# Fitting a nanobody to a RelE/ParE family toxin

A protein surface that mixes charged and greasy side chains poses two problems at once. A binder has to cover the hydrophobic groups, yet any polar group it buries along the way needs a partner to replace the water it loses. The site considered here was such a surface, mostly helical with a short stretch of strand, on a type II toxin-antitoxin system RelE/ParE family toxin from Pedobacter.

Target sequence: MPLTIVWTETAKETYIYVLDYLDEFWGKKHVNNFIKKTDKVFKLVASNPQMFHNIYENDSVRKGLLHKNCAFLYRISEENIELLAFWDTRQEPFL

The binder was a 124-residue nanobody, which at the outset could not be placed on the target with confidence.

Starting sequence: QVQLQESGGGLVQAGGSLRLSCAASGRTSSIKAMGWFRQAPGKEREFVAAINWSDGSTYDADSVKGRFAISRDNAKNTVYLQMNSLKPEDTAVYYCAAISNSYLPLSTYFYEYWGQGTQVTVSS

Structure prediction before any mutation:
């Protein structure tokens, strides 16, 4: 029974930021492939919320990988997978 | 602002075809991509297809690949969804959507403008 994917404002902003970087350095075809991969990963996580390890013990927040160089955070709740942020793992997360 | 108006929905027998249209009006110069979503009763609205306005590149959902084709008419600010080999599972309200950036995101949360929807019913 897959959970529902929900986007936070920060997740939308950081996702677009990643897409902008990919477009600038690799072009629109690479961006489109990344978007397709993102969709597949979200479907897997919605069906298998615990497929990635939690970051801290006793926390519902987990770090997933979309690409060897792109990570994302999500929170598991009773009904939802809440997407929190995306970033390039070669750059430190923004605070 | 941008207004979107769908047309072309209706009742069709399985195996048949329909062509949906979505005309954009208003400040259409801000539109960079358009797409189609659908919602069956009791289900979430799901992505069907999208097209980039500048280069014409498209992306189709796996569930409709090979059967549906999105296209556009630059002169009329209109996108089309050609639906072939229709199945009862394609029965839904089809929504046109538009976004002011040139990416083709699959989530409804990224699309800024929406039409009112057009019903497509596929009978067995």
């Amino acid at each position: 029974m897959p959970l529902t994917i929900v986007w936070t404002e920060t997740a939308k902003e950081t996702y677009i930021y990643v897409l902008d970087y990919l477009d600038e350095f690799w072009g629109k075809k690479h961006v489109n492939n990344f978007i397709k991969k993102t969709d597949k990963v979200f479907k897997l996580v919605a069906s298998n919320p615990q497929m990635f390890h939690n970051i801290y013990e006793n926390d519902s927040v987990r770090k997933g990988l979309l690409h060897k160089n792109c990570a994302f955070l999500y929170r598991i709740s009773e009904e939802n997978i809440e997407l929190l942020a995306f970033w390039d793992t070669r750059q430190e997360p923004f605070l | 602002q941008v207004q979107l108006q769908e047309s072309g929905g209706g009742l069709v027998q399985a195996g048949g075809s329909l062509r949906l249209s979505c005309a954009a009006s208003g400040r259409t110069s801000s539109i960079k991509a358009m797409g189609w979503f659908r919602q069956a009763p009791g289900k979430e609205r799901e992505f069907v297809a999208a097209i980039n306005w500048s280069d014409g590149s498209t992306y189709d959902a796996d569930s409709v690949k090979g059967r549906f084709a999105i296209s556009r008419d630059n002169a009329k600010n209109t996108v089309y969804l050609q639906m072939n080999s229709l199945k009862p599972e394609d029965t839904a309200v089809y929504y046109c959507a538009a976004i002011s950036n040139s990416y083709l995101p699959l989530s409804t949360y990224f699309y800024e403008y929406w039409g009112q929807g057009t019903q497509v019913t596929v009978s067995s």

All structures and binding changes described here were computed, not measured. Residues are numbered sequentially along each chain, without an antibody numbering scheme. Each mutant was made from, and compared with, the working design, meaning the best one found up to that point.

## 1. Leu104Met

Due to Leu104Met, the predicted interaction was undermined. The mutation replaced a branched hydrophobic side chain in the binder's CDR3 loop with a more flexible one. Neither version had a reliable pose, so no contact could explain the loss.

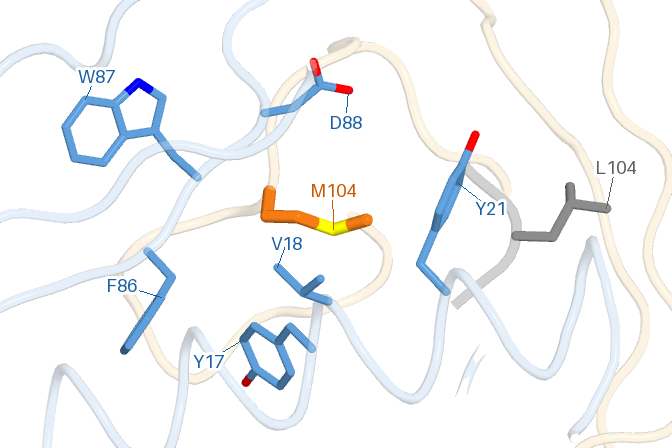
Leu104Met near target Tyr17, Tyr21, Phe86 and Trp87, with the old binder laid onto the new pose, the old side chain gray, the new one orange and target residues blue. Dashes in these pictures mark polar contacts in a single prediction; some don't hold up in repeat predictions, and the text doesn't count them.

## 2. Tyr59Gln and Pro105Phe

Upon Tyr59Gln and Pro105Phe, the complex was predicted to form less readily. The binder lost an aromatic ring in CDR2 and gained one in CDR3, in place of a rigid proline. Its position remained uncertain, and the two effects could not be separated.

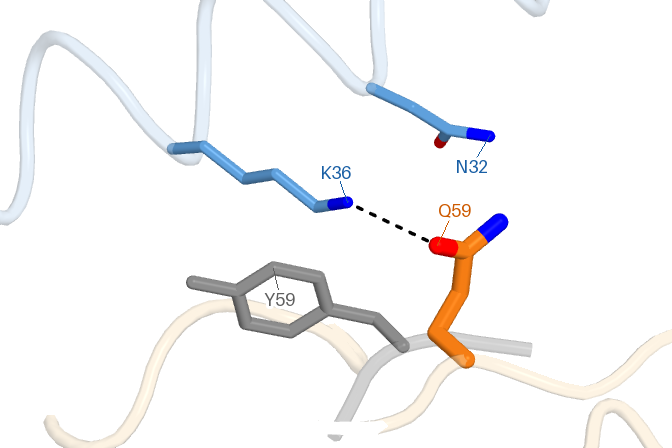
Tyr59Gln with target Asn32 and Lys36.

## 3. Ser102Gly

Ser102Gly yielded a binder expected to grip the target less firmly than the working design. Glycine removes a hydroxyl and loosens the backbone. Either might have mattered in CDR3, but there was no dependable pose in which to check.

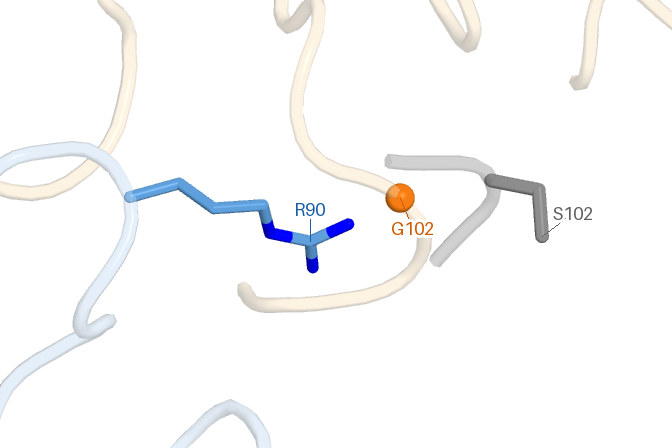
Ser102Gly near target Arg90, with the old binder laid onto the new pose.

## 4. Ser107Arg and Phe110Leu

The mutant carrying Ser107Arg and Phe110Leu showed reduced predicted binding. CDR3 gained a long, positive side chain and lost an aromatic ring. With the binding mode still unresolved, neither change could be singled out.

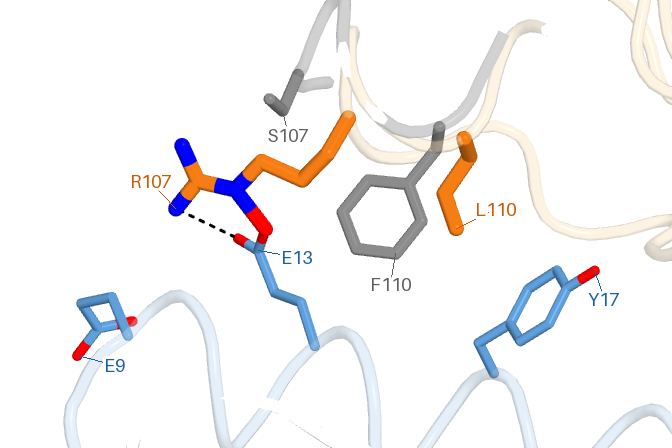
Ser107Arg and Phe110Leu near target Glu9, Glu13 and Tyr17, with the old binder laid onto the new pose.

## 5. Ser57Ala

Due to Ser57Ala, the modelled interaction was weakened. Only a hydroxyl was removed from CDR2, and no trustworthy contacts were available, before or after, to show why it mattered.

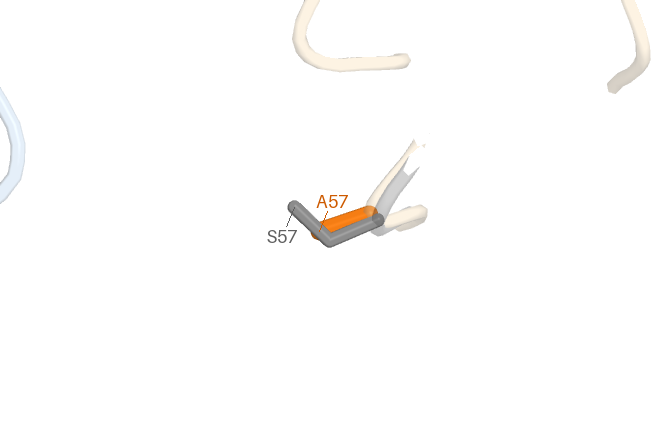
Ser57Ala, with the old binder laid onto the new pose and no target residue close enough to draw.

## 6. Leu104Lys

Upon Leu104Lys, the complex was expected to form less readily. The binder again found no clear placement. Both neutral methionine and charged lysine had now fallen short of leucine, so charge alone was an unlikely explanation. The starting sequence remained the working design.

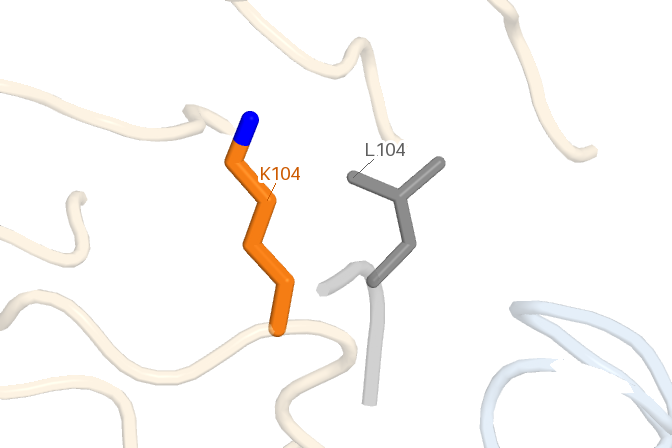
Leu104Lys, with the old binder laid onto the new pose and no target residue close enough to draw.

## 7. Leu106Ser

Leu106Ser yielded a binder predicted to grip the target far more firmly. The nanobody now adopted a confident pose, in which its Ser106, in CDR3, made a hydrogen bond to target Asp39. A hydroxyl can donate a hydrogen bond to a carboxylate, whereas leucine would shield the charge from water and offer nothing in return. That difference plausibly allowed the loop to settle against the helix. This mutant became the working design.

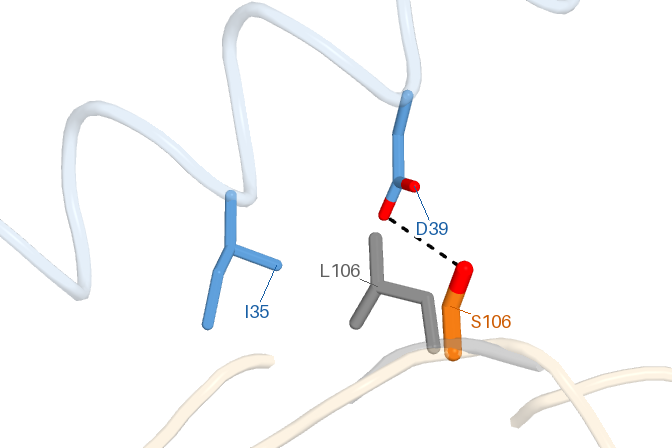
Leu106Ser with target Ile35 and Asp39.

## 8. Tyr103Phe and Phe110Trp

The mutant carrying Tyr103Phe and Phe110Trp showed greatly reduced predicted binding, and its pose became uncertain. In the working design, binder Tyr103 had rested against target Ile16, Leu19, Asp20, Asp23, Lys28 and Val31, with hydrogen bonds to Asp20 and to the backbone of Leu19 and Asp20. Binder Phe110 had lain against target Trp7, Lys12, Tyr15 and Ile16.

Both CDR3 mutations kept an aromatic ring, but one removed a hydroxyl and the other added bulk. Lost hydrogen bonding, crowding or both could have been responsible.

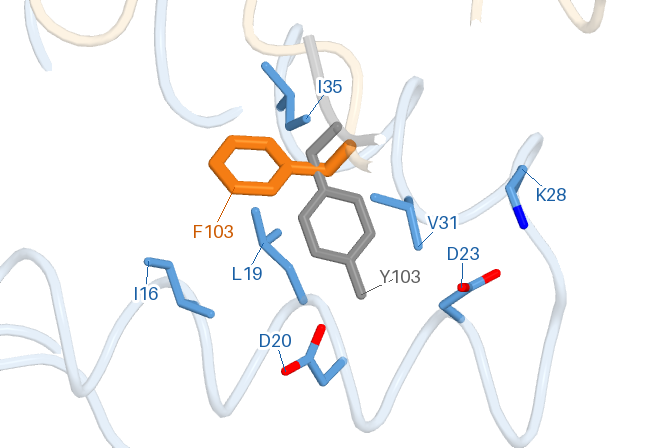
Tyr103Phe with target Ile16, Leu19, Asp20, Asp23, Lys28, Val31 and Ile35.

## 9. Tyr59His

Due to Tyr59His, the computed interaction was undermined. Binder Tyr59 had packed against target Lys36 and Asp39 and hydrogen-bonded to Asp39. Histidine kept that bond and the Lys36 contact but no longer packed against Asp39. Elsewhere, binder Tyr109 lost its hydrogen bond to the backbone of target Glu9. The shorter side chain may have covered the helix less fully and let the binder shift. Tyrosine was retained.

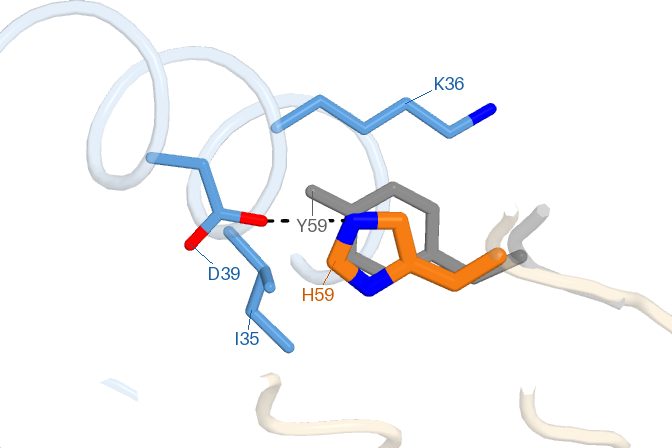
Tyr59His with target Ile35, Lys36 and Asp39.

## 10. Ile99Ala

Upon Ile99Ala, the modelled complex formed less readily. Neither side chain at this CDR3 position made steady contact with the target, yet binder Tyr109 lost both its packing against target Thr8 and its hydrogen bond to the Glu9 backbone. The bulk of isoleucine probably supported the loop from within, showing how a residue can matter without touching the target.

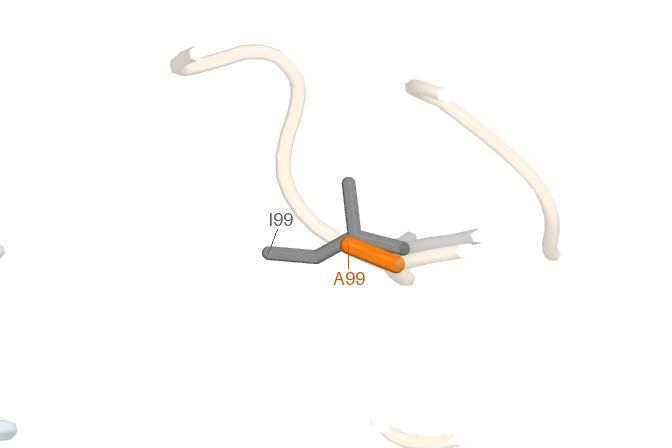
Ile99Ala, with no target residue close enough to draw.

## 11. Tyr103Asn and Pro105Asn

Tyr103Asn together with Pro105Asn yielded a binder expected to grip the target far less firmly, with no reliable pose. Binder Pro105 had only grazed target Ile35, while Tyr103 had made extensive contacts from Ile16 to Val31. Losing the tyrosine was therefore the likelier cause, although removing proline could also have loosened the loop.

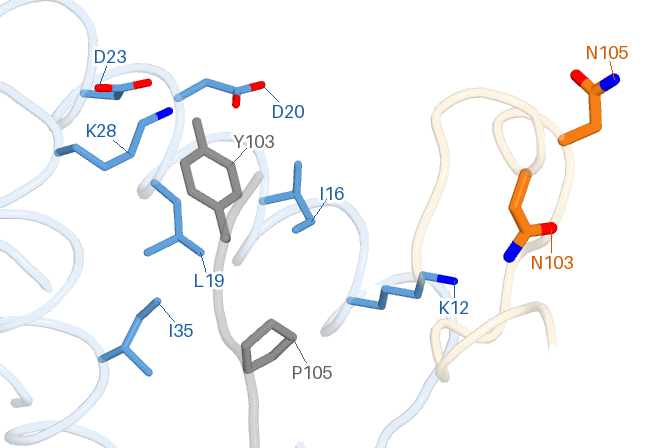
Tyr103Asn and Pro105Asn laid onto the earlier design's pose, near target residues including Leu19, Asp20 and Ile35.

## 12. Pro105Phe

The Pro105Phe mutant showed improved predicted binding and became the working design. Where proline had just brushed target Ile35, phenylalanine packed against Tyr15, Leu19 and Ile35, and binder Tyr103 gained a contact with Ile35 too. The ring apparently covered a hydrophobic patch that proline was too small to fill.

The same mutation had been part of the unsuccessful mutant 2. There it was paired with Tyr59Gln and lacked Ser106, either of which could have hidden its benefit.

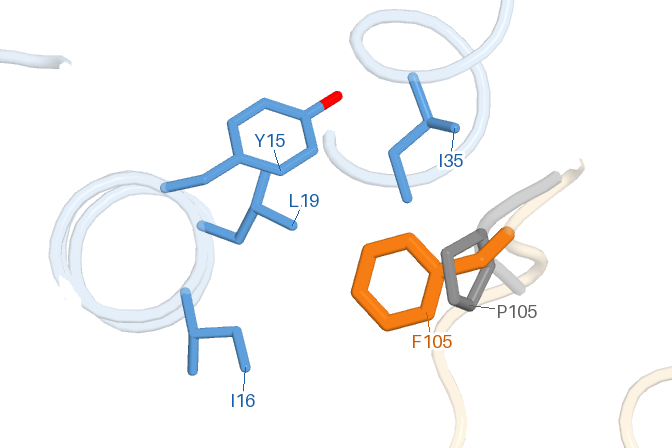
Pro105Phe with target Tyr15, Ile16, Leu19 and Ile35.

## 13. Phe110Gln

Due to Phe110Gln, the predicted interaction was severely undermined, and the binder could no longer be placed with confidence. Its Phe110 had sat among target Trp7, Lys12, Tyr15 and Ile16, where two aromatic rings, a branched hydrocarbon and the greasy stem of a lysine make a largely nonpolar seat. A flexible, polar amide was probably a poor substitute. This mutant showed that a change at position 110 alone could undo the modelled interface.

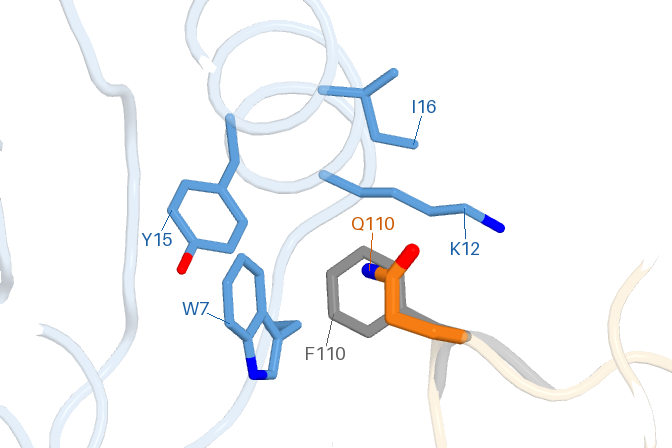
Phe110Gln laid onto the earlier design's pose, with target Trp7, Lys12, Tyr15 and Ile16.

## 14. Ile99Leu

Upon Ile99Leu, the complex was predicted to form about as readily as before. Like isoleucine, leucine had no steady contact with the target. A hydrogen bond appeared between binder Glu44 and target Thr4, without a clear benefit. Set beside the alanine mutant, this suggested that hydrophobic bulk mattered more at position 99 than exact branching. The working design kept Ile99.

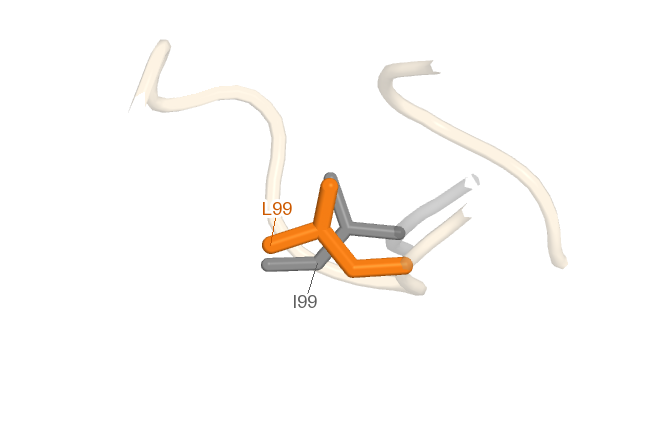
Ile99Leu, with no target residue close enough to draw.

## 15. Tyr103Asn

Tyr103Asn yielded a binder predicted to hold the target far less firmly, and the pose was no longer dependable. Binder Tyr103 had been packed against target Leu19, Asp20, Asp23, Lys28, Val31 and Ile35, with hydrogen bonds to Asp20, including its backbone. Asparagine can form hydrogen bonds, but presumably lacked the reach and the broad nonpolar face to span these residues. The result supported the suspicion raised by mutant 11.

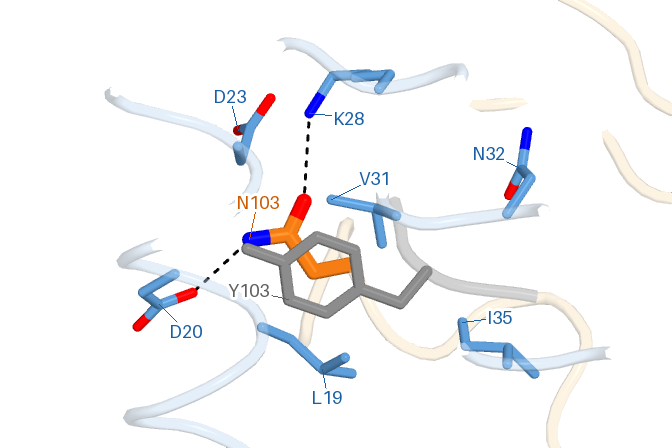
Tyr103Asn with target Leu19, Asp20, Asp23, Lys28, Val31, Asn32 and Ile35.

## 16. Ser107Leu

The Ser107Leu mutant showed sharply reduced predicted binding. Serine at this CDR3 position had made only light contact with target Trp7, whereas leucine packed against it, so the contacts alone did not explain the loss. The larger side chain may have strained the loop or crowded its neighbors. An added hydrophobic contact did not guarantee a better design.

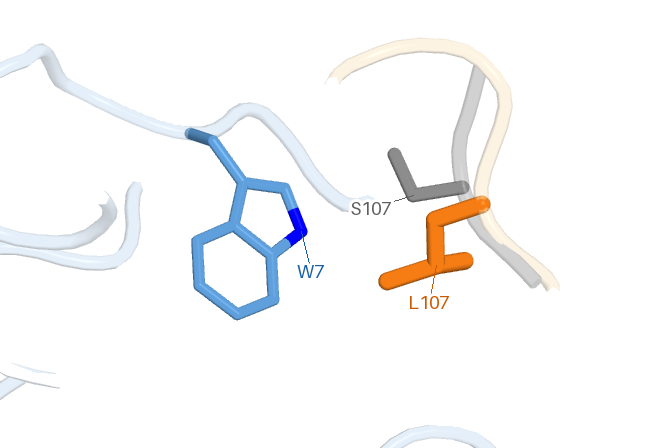
Ser107Leu with target Trp7.

## 17. Asn101Leu and Thr108Asp

Due to Asn101Leu and Thr108Asp, the computed interaction was reinforced, and both CDR3 mutations were carried into the working design. Binder Asn101 had made no steady target contact, but Leu101 packed against target Ile16, a natural pairing of branched hydrophobic side chains. Position 108 had no lasting contact as either threonine or aspartate. The leucine offered the more visible explanation, but neither mutation was tested alone, and the aspartate could have acted through charge or loop shape.

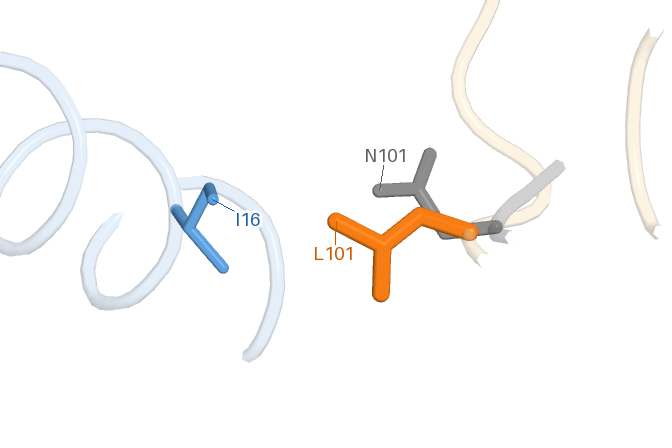
Asn101Leu with target Ile16.

## 18. Ser107Glu and Phe110Leu

Upon Ser107Glu and Phe110Leu, the complex was expected to form far less readily, and no clear pose survived. In the updated working design, binder Ser107 had both packed against and hydrogen-bonded to target Trp7, while Phe110 still contacted Trp7, Lys12, Tyr15 and Ile16. Glutamate brought bulk and charge, and leucine lacked the flat face of phenylalanine. Other substitutions at each position had already been costly on their own, so either mutation might have been enough.

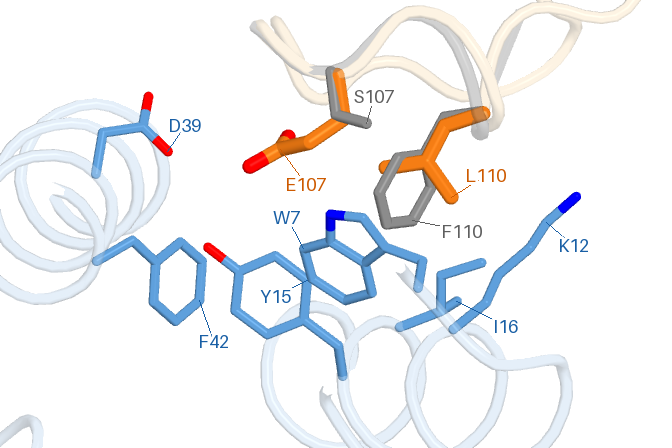
Ser107Glu and Phe110Leu laid onto the earlier design's pose, with target Trp7, Lys12, Tyr15, Ile16, Asp39 and Phe42.

## 19. Thr58Gln

Thr58Gln yielded a binder predicted to grip the target about as firmly as the working design. Both side chains at this CDR2 position only skimmed target Lys36, which probably left little to gain or lose. Binder Tyr109 picked up packing against target Glu9 with no evident advantage, and Thr58 was kept.

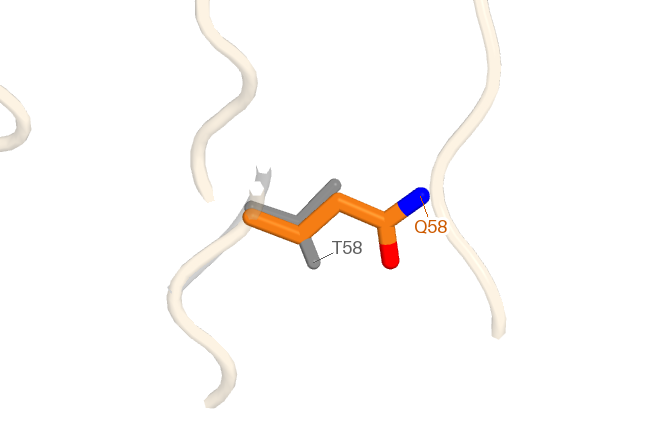
Thr58Gln, with no target residue close enough to draw.

## The final design

The best design overall was mutant 17, which carried Asn101Leu, Pro105Phe, Leu106Ser and Thr108Asp, all in CDR3. It had a confident modelled interface and was predicted to bind far better than the starting nanobody.

Final sequence: QVQLQESGGGLVQAGGSLRLSCAASGRTSSIKAMGWFRQAPGKEREFVAAINWSDGSTYDADSVKGRFAISRDNAKNTVYLQMNSLKPEDTAVYYCAAISLSYLFSSDYFYEYWGQGTQVTVSS

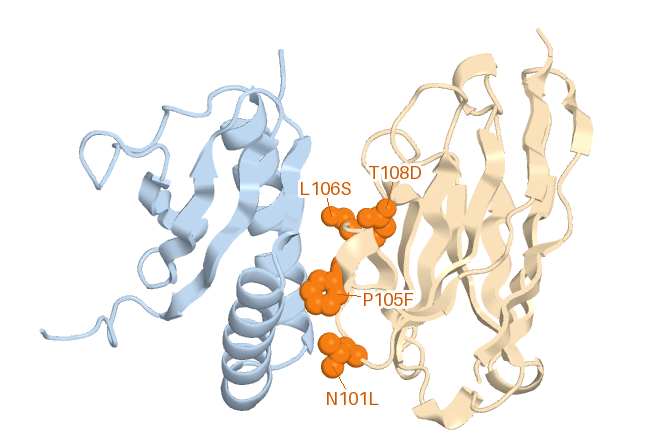
The final complex, with the target pale blue, the binder pale orange and the side chains that differ from the start shown as orange spheres.

## What this target wants from a binder

The predictions favored a CDR3 that laid aromatic rings over the target's nonpolar patches. Binder Tyr103 covered target Leu19, Val31, Ile35 and their charged neighbors while hydrogen-bonding to Asp20. Phe110 sat against target Trp7, Lys12, Tyr15 and Ile16, and Phe105 against Tyr15 and Leu19. Binder Leu101 added hydrophobic contact with target Ile16, though its benefit was seen only alongside Asp108.

Around these rings, the predictions favored hydrogen-bonding side chains. Binder Ser106 and Tyr59 both engaged target Asp39, Ser107 engaged Trp7, Ser102 engaged Lys28, and Tyr109 bonded to Glu9 while packing against Trp7, Thr8 and Lys12. Binder Leu104 rested against target Asn32, and position 99 seemed to need a bulky aliphatic residue to support the loop.

The clearest things to avoid, according to the predictions, were polar amides in place of the rings at binder positions 103 and 110, leucine in place of the small serines at 106 and 107, and shorter side chains at 59 and 99.